# Shaping a minibinder against a thiol:disulfide interchange protein

The binder covers a patch formed by two helices and a neighbouring loop on its target, a bacterial thiol:disulfide interchange protein. The surface mixes nonpolar side chains with charged and polar groups.

Target sequence: MIKHIALALTLAVAPLSSFAAQFVEGKHFTQISDKAPSAQPKLTEFYSFYCHNCFNMETQYLGDIKANLNKNVKFDSKHVDFMNSEIGTEVMRSLAVIQELDAGDKMTHAMFAAIQGDEGANGHGHDHDHSAHEKPELNNRDDIKKVFANNGFDINKYDAIADSKAVNDKIDLWRVQQREFRIQSVPAFIVNDKYAVNMGQVRTLGELIDLINYLAVEHK

Starting binder sequence: MPKYKLSKKQEKIARKKIKDEKELEEFREEMRHVPLFKAIKNFEEIAKFYKKGGKNIEDYFKLKE

Structure prediction before any mutation:
Amino acid sequence: MIKHIALALTLAVAPLSSFAAQFVEGKHFTQISDKAPSAQPKLTEFYSFYCHNCFNMETQYLGDIKANLNKNVKFDSKHVDFMNSEIGTEVMRSLAVIQELDAGDKMTHAMFAAIQGDEGANGHGHDHDHSAHEKPELNNRDDIKKVFANNGFDINKYDAIADSKAVNDKIDLWRVQQREFRIQSVPAFIVNDKYAVNMGQVRTLGELIDLINYLAVEHK
Amino acid sequence: MPKYKLSKKQEKIARKKIKDEKELEEFREEMRHVPLFKAIKNFEEIAKFYKKGGKNIEDYFKLKE
């Protein structure tokens, strides 16, 4: 008589991810859209050139965030329309122009500095610029074009690009998404066009990076 | 868990300050504890603090309060 020996194989269930238990919907993040998440995993930063914390994000943290995104996660930037003014719209438009020119971080930093002033560590060739303690006032598009010229960009094409269908469509989309996502403060991090990071509940750079990656490639 | 990556610019600065590879890797992981929305003038000050024995990066930010 052969006894069936049930070998009880105790499978150690390895934890798949601790982030599902760590990050709580309604606390660390919220769902801001009922649509399907974007097919391409992505992180979007909504910000303003007028926003002090946005300038800090750009100079202090954003490079680290980008370097530590999962390789499949794309990054883009969008400007909010909080100023509701002609010059506020032209400043918003200037980010779209930067993107069309592929002008990168140099011109983005220059726009922040032109509006908010530099922290006195401006390495952009202003070694003897006594106006570093002044807060420059941008009043119109011509003032913005001077910032571009001073940073080596061809301003003869600025108006054609700024008034192009591509740029107008881009800022129209940003306005729609600002309303759709209910963006009330910046910087705001939106993941897959579906989840907003609750910046008030995230204390460290590591937590922010981990939450973004969790939402982008792990969370269903 | 993926290892924490510094930016290219930060790597260059960190390698100037921290020559031992094990110590450098420990420093990279400490960057996870950088508090958000505290003013940081430059990454080099953080690396100097760490090399002088300030192994808890949060303590750097308490000193800046």

All structures and binding effects described here are computed, and only experiments could confirm them. Each variant is made from the current lead and compared with it, beginning with the starting binder.

## The central loop and its flanking contacts

Binder F37 rests against target N53, M57 and M199, and both it and binder K38 make backbone hydrogen bonds to target Y61. What happens with F37E and K38Y?

Result: Predicted binding is greatly reduced, and no reliable bound arrangement emerges. Either swap could be responsible.

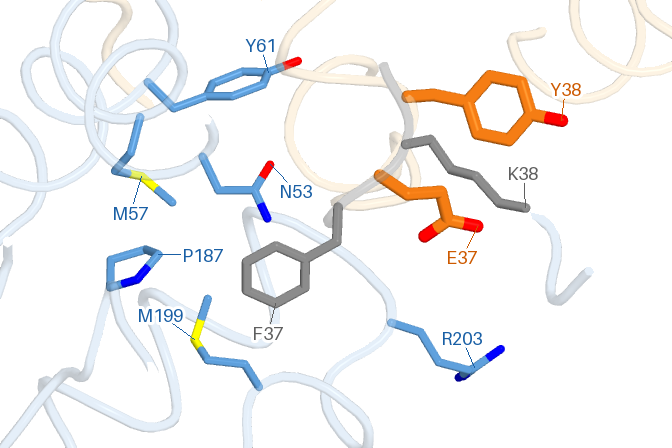
F37E and K38Y near target N53, M57, Y61 and M199, with old side chains gray, new ones orange and target residues blue. Only one of the repeated predictions is pictured each time, with dashes for its possible hydrogen bonds; the text follows the consensus of the predictions, so the two can differ.

Binder L36 nestles among target Y61, V202, R203, T204, L205 and L208, while binder K41 only grazes target Q60. How do L36F and K41T fare?

Result: Computed binding goes down sharply, leaving the binder's placement uncertain. Phenylalanine may be too bulky for the leucine's pocket, though K41T could contribute.

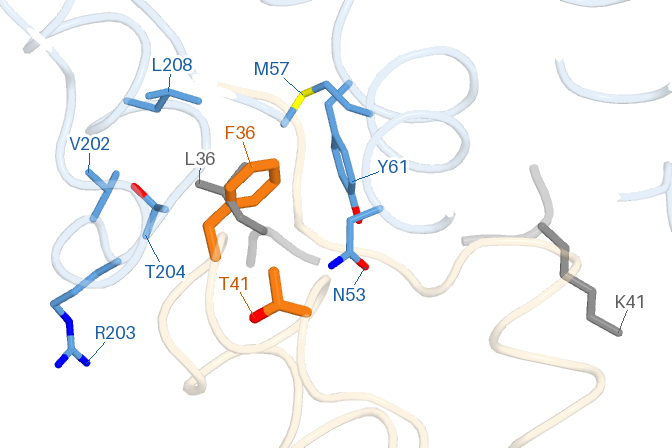
L36F and K41T, with target Y61, V202, R203, T204 and L208.

Binder Y4 hydrogen-bonds to target D64 and lies against target N68 and I209. What if Y4N accompanies L36W in the pocket?

Result: This variant is predicted to bind far worse, with no dependable pose. Losing the tyrosine ring and crowding the pocket are both plausible causes.

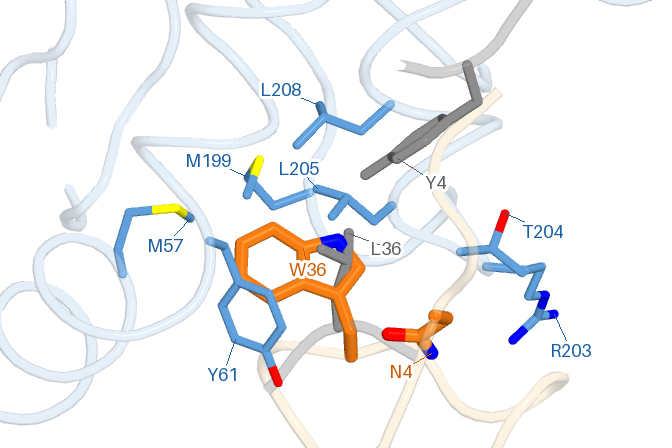
L36W and Y4N, with target Y61, R203, T204, L205 and L208.

What about changing the binder's pocket leucine and its neighbour against target M57 and M199 together, with L36F and F37D?

Result: The pair is predicted to be very harmful. The modelled complex is too uncertain to show whether added bulk, added charge or a lost ring matters most.

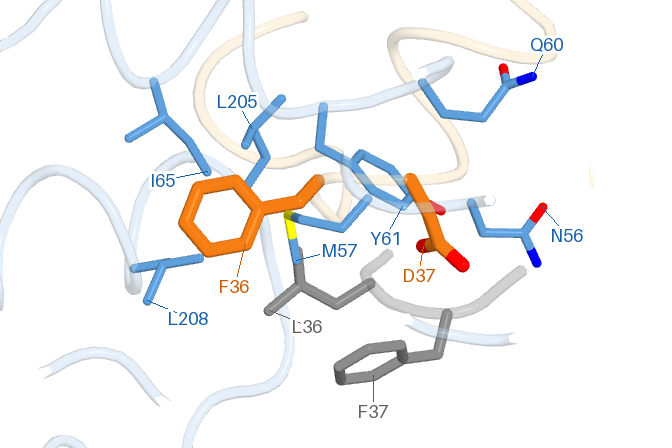
L36F and F37D laid onto the earlier design's pose, near target M57, Y61, L205 and L208.

Binder R32 forms a salt bridge with target D210 and backbone hydrogen bonds with target T204 and G206. Binder I40 leans on target Q60 and Y61. What do R32T and I40Y do?

Result: Predicted binding falls steeply, and no convincing pose remains. Threonine cannot make the salt bridge and suits helices poorly, while tyrosine may fit badly at position 40.

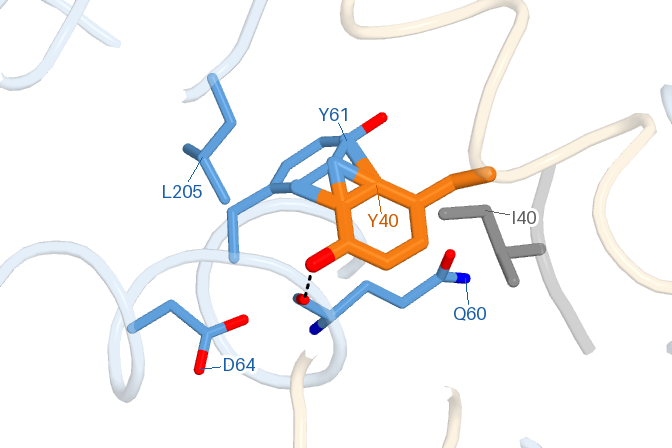
I40Y beside target Q60, Y61, D64 and L205.

Binder H33, in the second helix, just brushes target T204. How does H33E perform alongside the pocket swap L36F?

Result: Computed binding is much lower, without a trustworthy pose. Enlarging L36 accompanies a large loss with every partner swap, which suggests a size limit, although it is never tested alone.

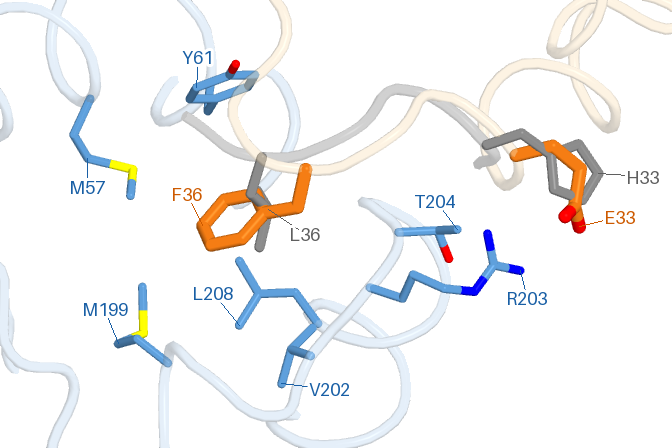
L36F and H33E, with target Y61, V202, R203, T204 and L208.

Binder Q10, in the first helix, hydrogen-bonds to target D64. What follows from Q10I together with F37V, which replaces the ring beside target M57 and M199?

Result: These swaps are predicted to impair binding severely, and the binder's position is unresolved. Isoleucine's side chain cannot hydrogen-bond to target D64, a possible cause that cannot be separated from F37V.

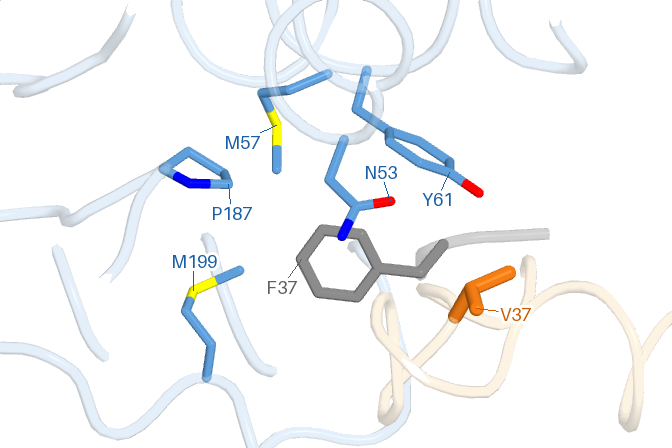
F37V near target N53, M57, Y61, P187 and M199.

## Around target Q60, Y61 and D64

The starting binder is still the current lead. Its I40 touches target Q60 and Y61 and makes a backbone hydrogen bond to that glutamine. Does I40L make a difference?

Result: Predicted binding is essentially unchanged, and the swap is not kept. Leucine makes the same contacts, as seems reasonable for a nonpolar side chain of equal size.

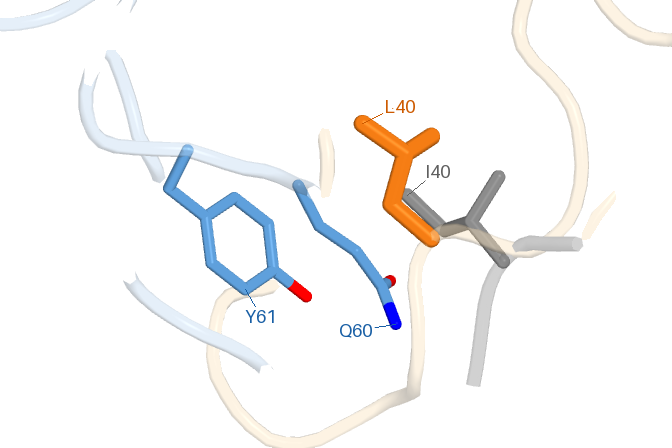
I40L beside target Q60 and Y61, with the old binder laid onto the new pose.

Binder Q10 offers target D64 a neutral hydrogen-bonding partner. What is the effect of Q10R?

Result: Predicted binding is greatly improved, and this variant becomes the current lead. R10 forms a salt bridge with target D64 and a hydrogen bond to the backbone of target Q60. Arginine's reach and positive charge probably let it serve both partners at once.

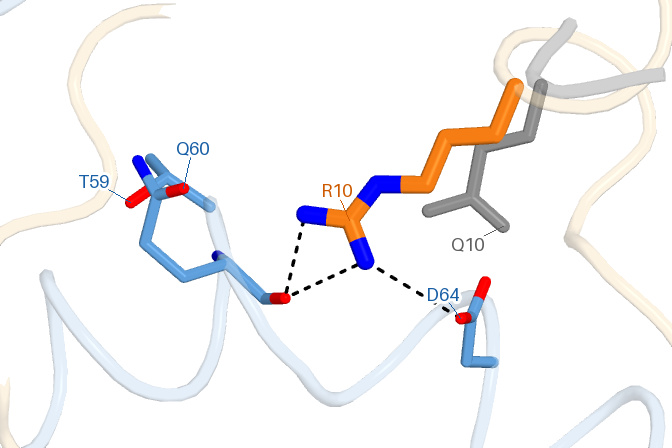
Q10R with target T59, Q60 and D64.

Binder P35, in the central loop, makes a backbone hydrogen bond to target Y61. How does P35R compare?

Result: The swap is predicted to be harmless but brings no gain, so proline stays. The backbone bond survives, apparently indifferent to the side chain. The arginine sits near the like charge of target R203 without an evident net cost.

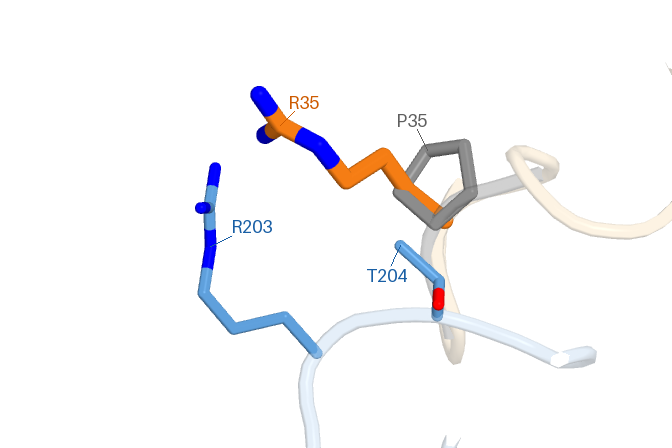
P35R near target R203 and T204.

Binder K5 lies against target A67 and makes a backbone hydrogen bond to target N68. In the current lead, F37 touches target N53, M57, P187 and M199. What do K5D and F37Q bring?

Result: Computed binding goes down a long way. D5 preserves the lysine's contacts, but Q37 only skims target Y61, and binder I40 stops resting against target Q60. Lost packing may contribute, as may placing a negative charge near an acidic stretch of the target.

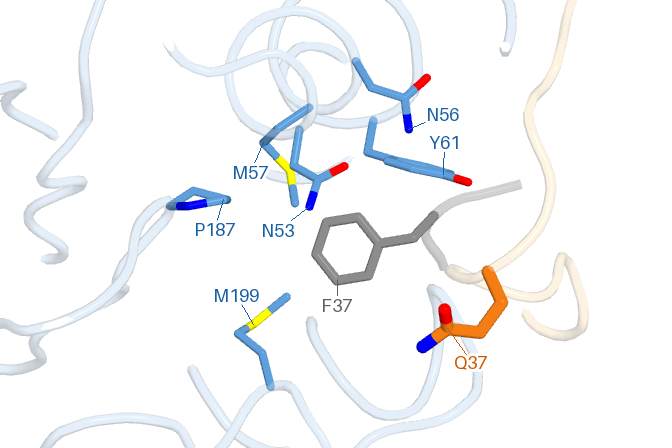
F37Q with target N53, M57, Y61, P187 and M199.

Binder A39 has only glancing contact with target N56. What if A39G is paired with F37D, replacing the ring that lies against target M57 and M199?

Result: This variant is predicted to bind better, and both swaps join the current lead. D37 hardly reaches target Y61, but binder G39 and L36 gain backbone hydrogen bonds to that tyrosine while binder K38 loses its own. Glycine's flexibility may let the loop settle differently. Neither swap can be credited alone, but the F37 ring is evidently dispensable in this setting.

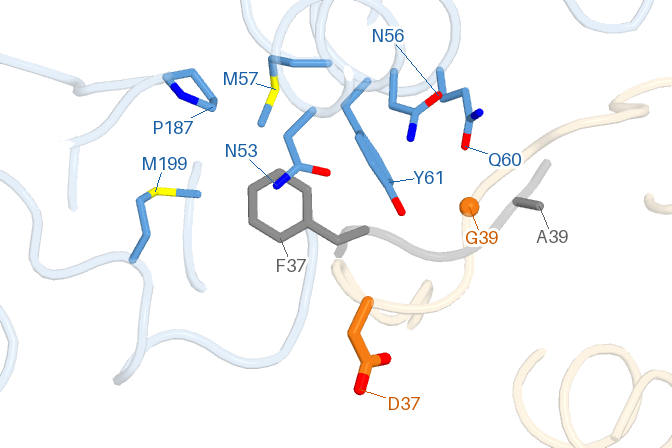
F37D and A39G near target N53, N56, M57, Q60 and Y61.

## The helices behind the interface

Binder E30 and I46, in the second and third helices, make no lasting contact with the target. What comes of E30M and I46L?

Result: Computed binding goes up, and both swaps are carried forward. Neither new residue steadily touches the target. Binder K38 regains its backbone bond to target Y61, while binder I40 loses its packing there. These contacts do not clearly explain the gain, which might arise within the binder's own fold.

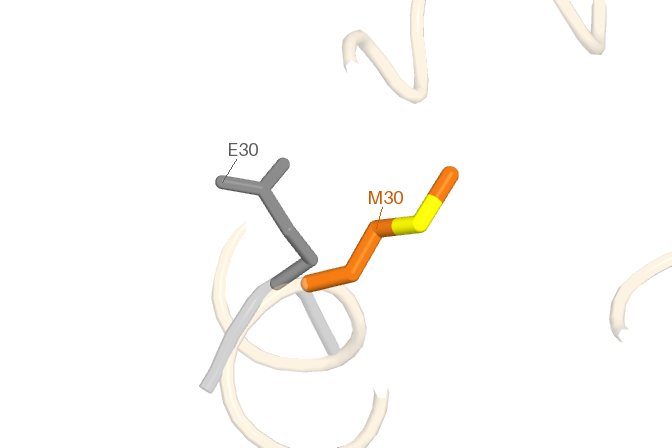
E30M, with no target residue close enough to be drawn.

## The binder's N-terminal loop

Binder K3 makes only faint contact with target N68. Does K3R change anything?

Result: Predicted binding stays about level, and lysine is retained. Arginine keeps the charge and the same marginal contact, so it probably offers the target nothing new.

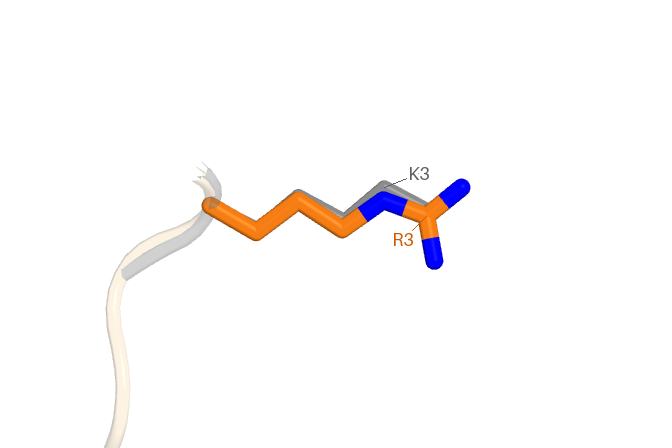
K3R, with no target residue near enough to appear.

Binder S7 sits against target G63 and makes a backbone hydrogen bond to target D64, while binder H33 lightly touches target T204. How do S7D and H33R fare?

Result: Computed binding is about the same, and neither swap is adopted. D7 keeps the serine's contacts despite the nearby negative charge of target D64, and R33 remains peripheral.

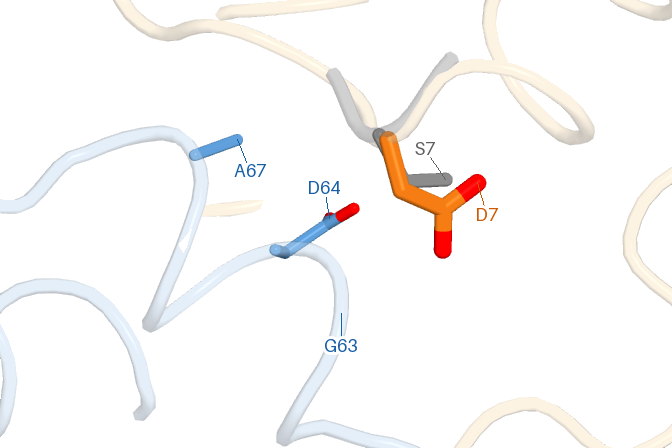
S7D beside target G63, D64 and A67.

Binder L6 grazes target D64 and A67, next to where binder S7 meets target G63 and D64. What happens with L6K and S7N?

Result: The variant is predicted to bind much worse and is set aside. N7 touches and hydrogen-bonds to target D64 but loses the backbone bond and the contact with target G63. K6 only skims target A67, and binder K5 no longer rests on it, although binder R32 gains a salt bridge with target D210. The loop may have shifted, through either swap.

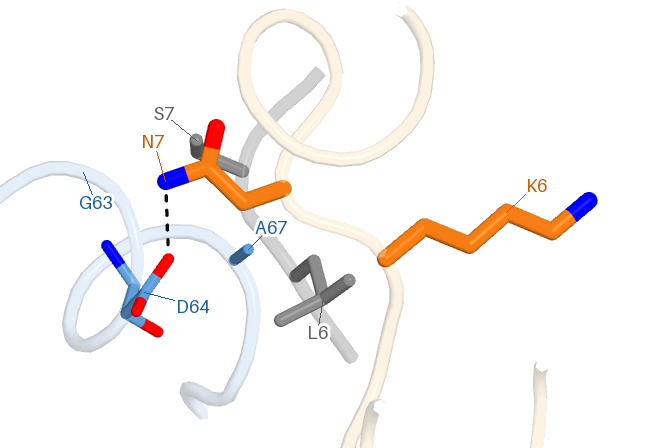
S7N and L6K near target G63, D64 and A67.

## The interface as a whole

The best design carries Q10R, E30M, F37D, A39G and I46L. It is predicted to bind far better than the start, with a confidently modelled interface.

Final binder sequence: MPKYKLSKKREKIARKKIKDEKELEEFREMMRHVPLDKGIKNFEELAKFYKKGGKNIEDYFKLKE

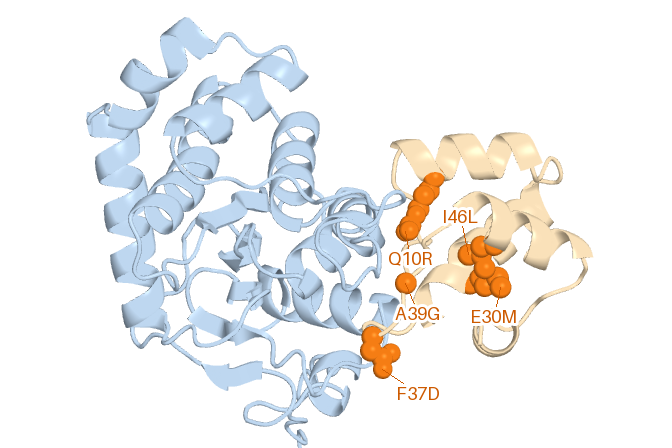
The final complex, with the target pale blue, the binder pale orange and side chains that differ from the start as orange spheres.

The predictions most clearly favor arginine at binder position 10, reaching target D64 and the backbone of target Q60. They also favor keeping leucine at position 36, between target Y61 and the stretch from V202 to L208. Binder Y4 supplies an aromatic ring and a hydrogen bond, though its contribution is never isolated.

Much of the remaining interface uses backbone hydrogen bonds, from binder positions 5, 7, 32, 34, 35, 38, 40 and 41, so loop shape probably matters alongside side-chain chemistry. Position 40 accepts isoleucine or leucine. Aspartate at 37 with glycine at 39, and methionine at 30 with leucine at 46, are favored as pairs.

The cautions all come from paired swaps and are correspondingly less certain. The predictions favor avoiding aromatic bulk at binder position 36, a nonpolar residue at 10, replacement of F37 without the accompanying glycine, and changes that pull the N-terminal loop away from target G63 and A67.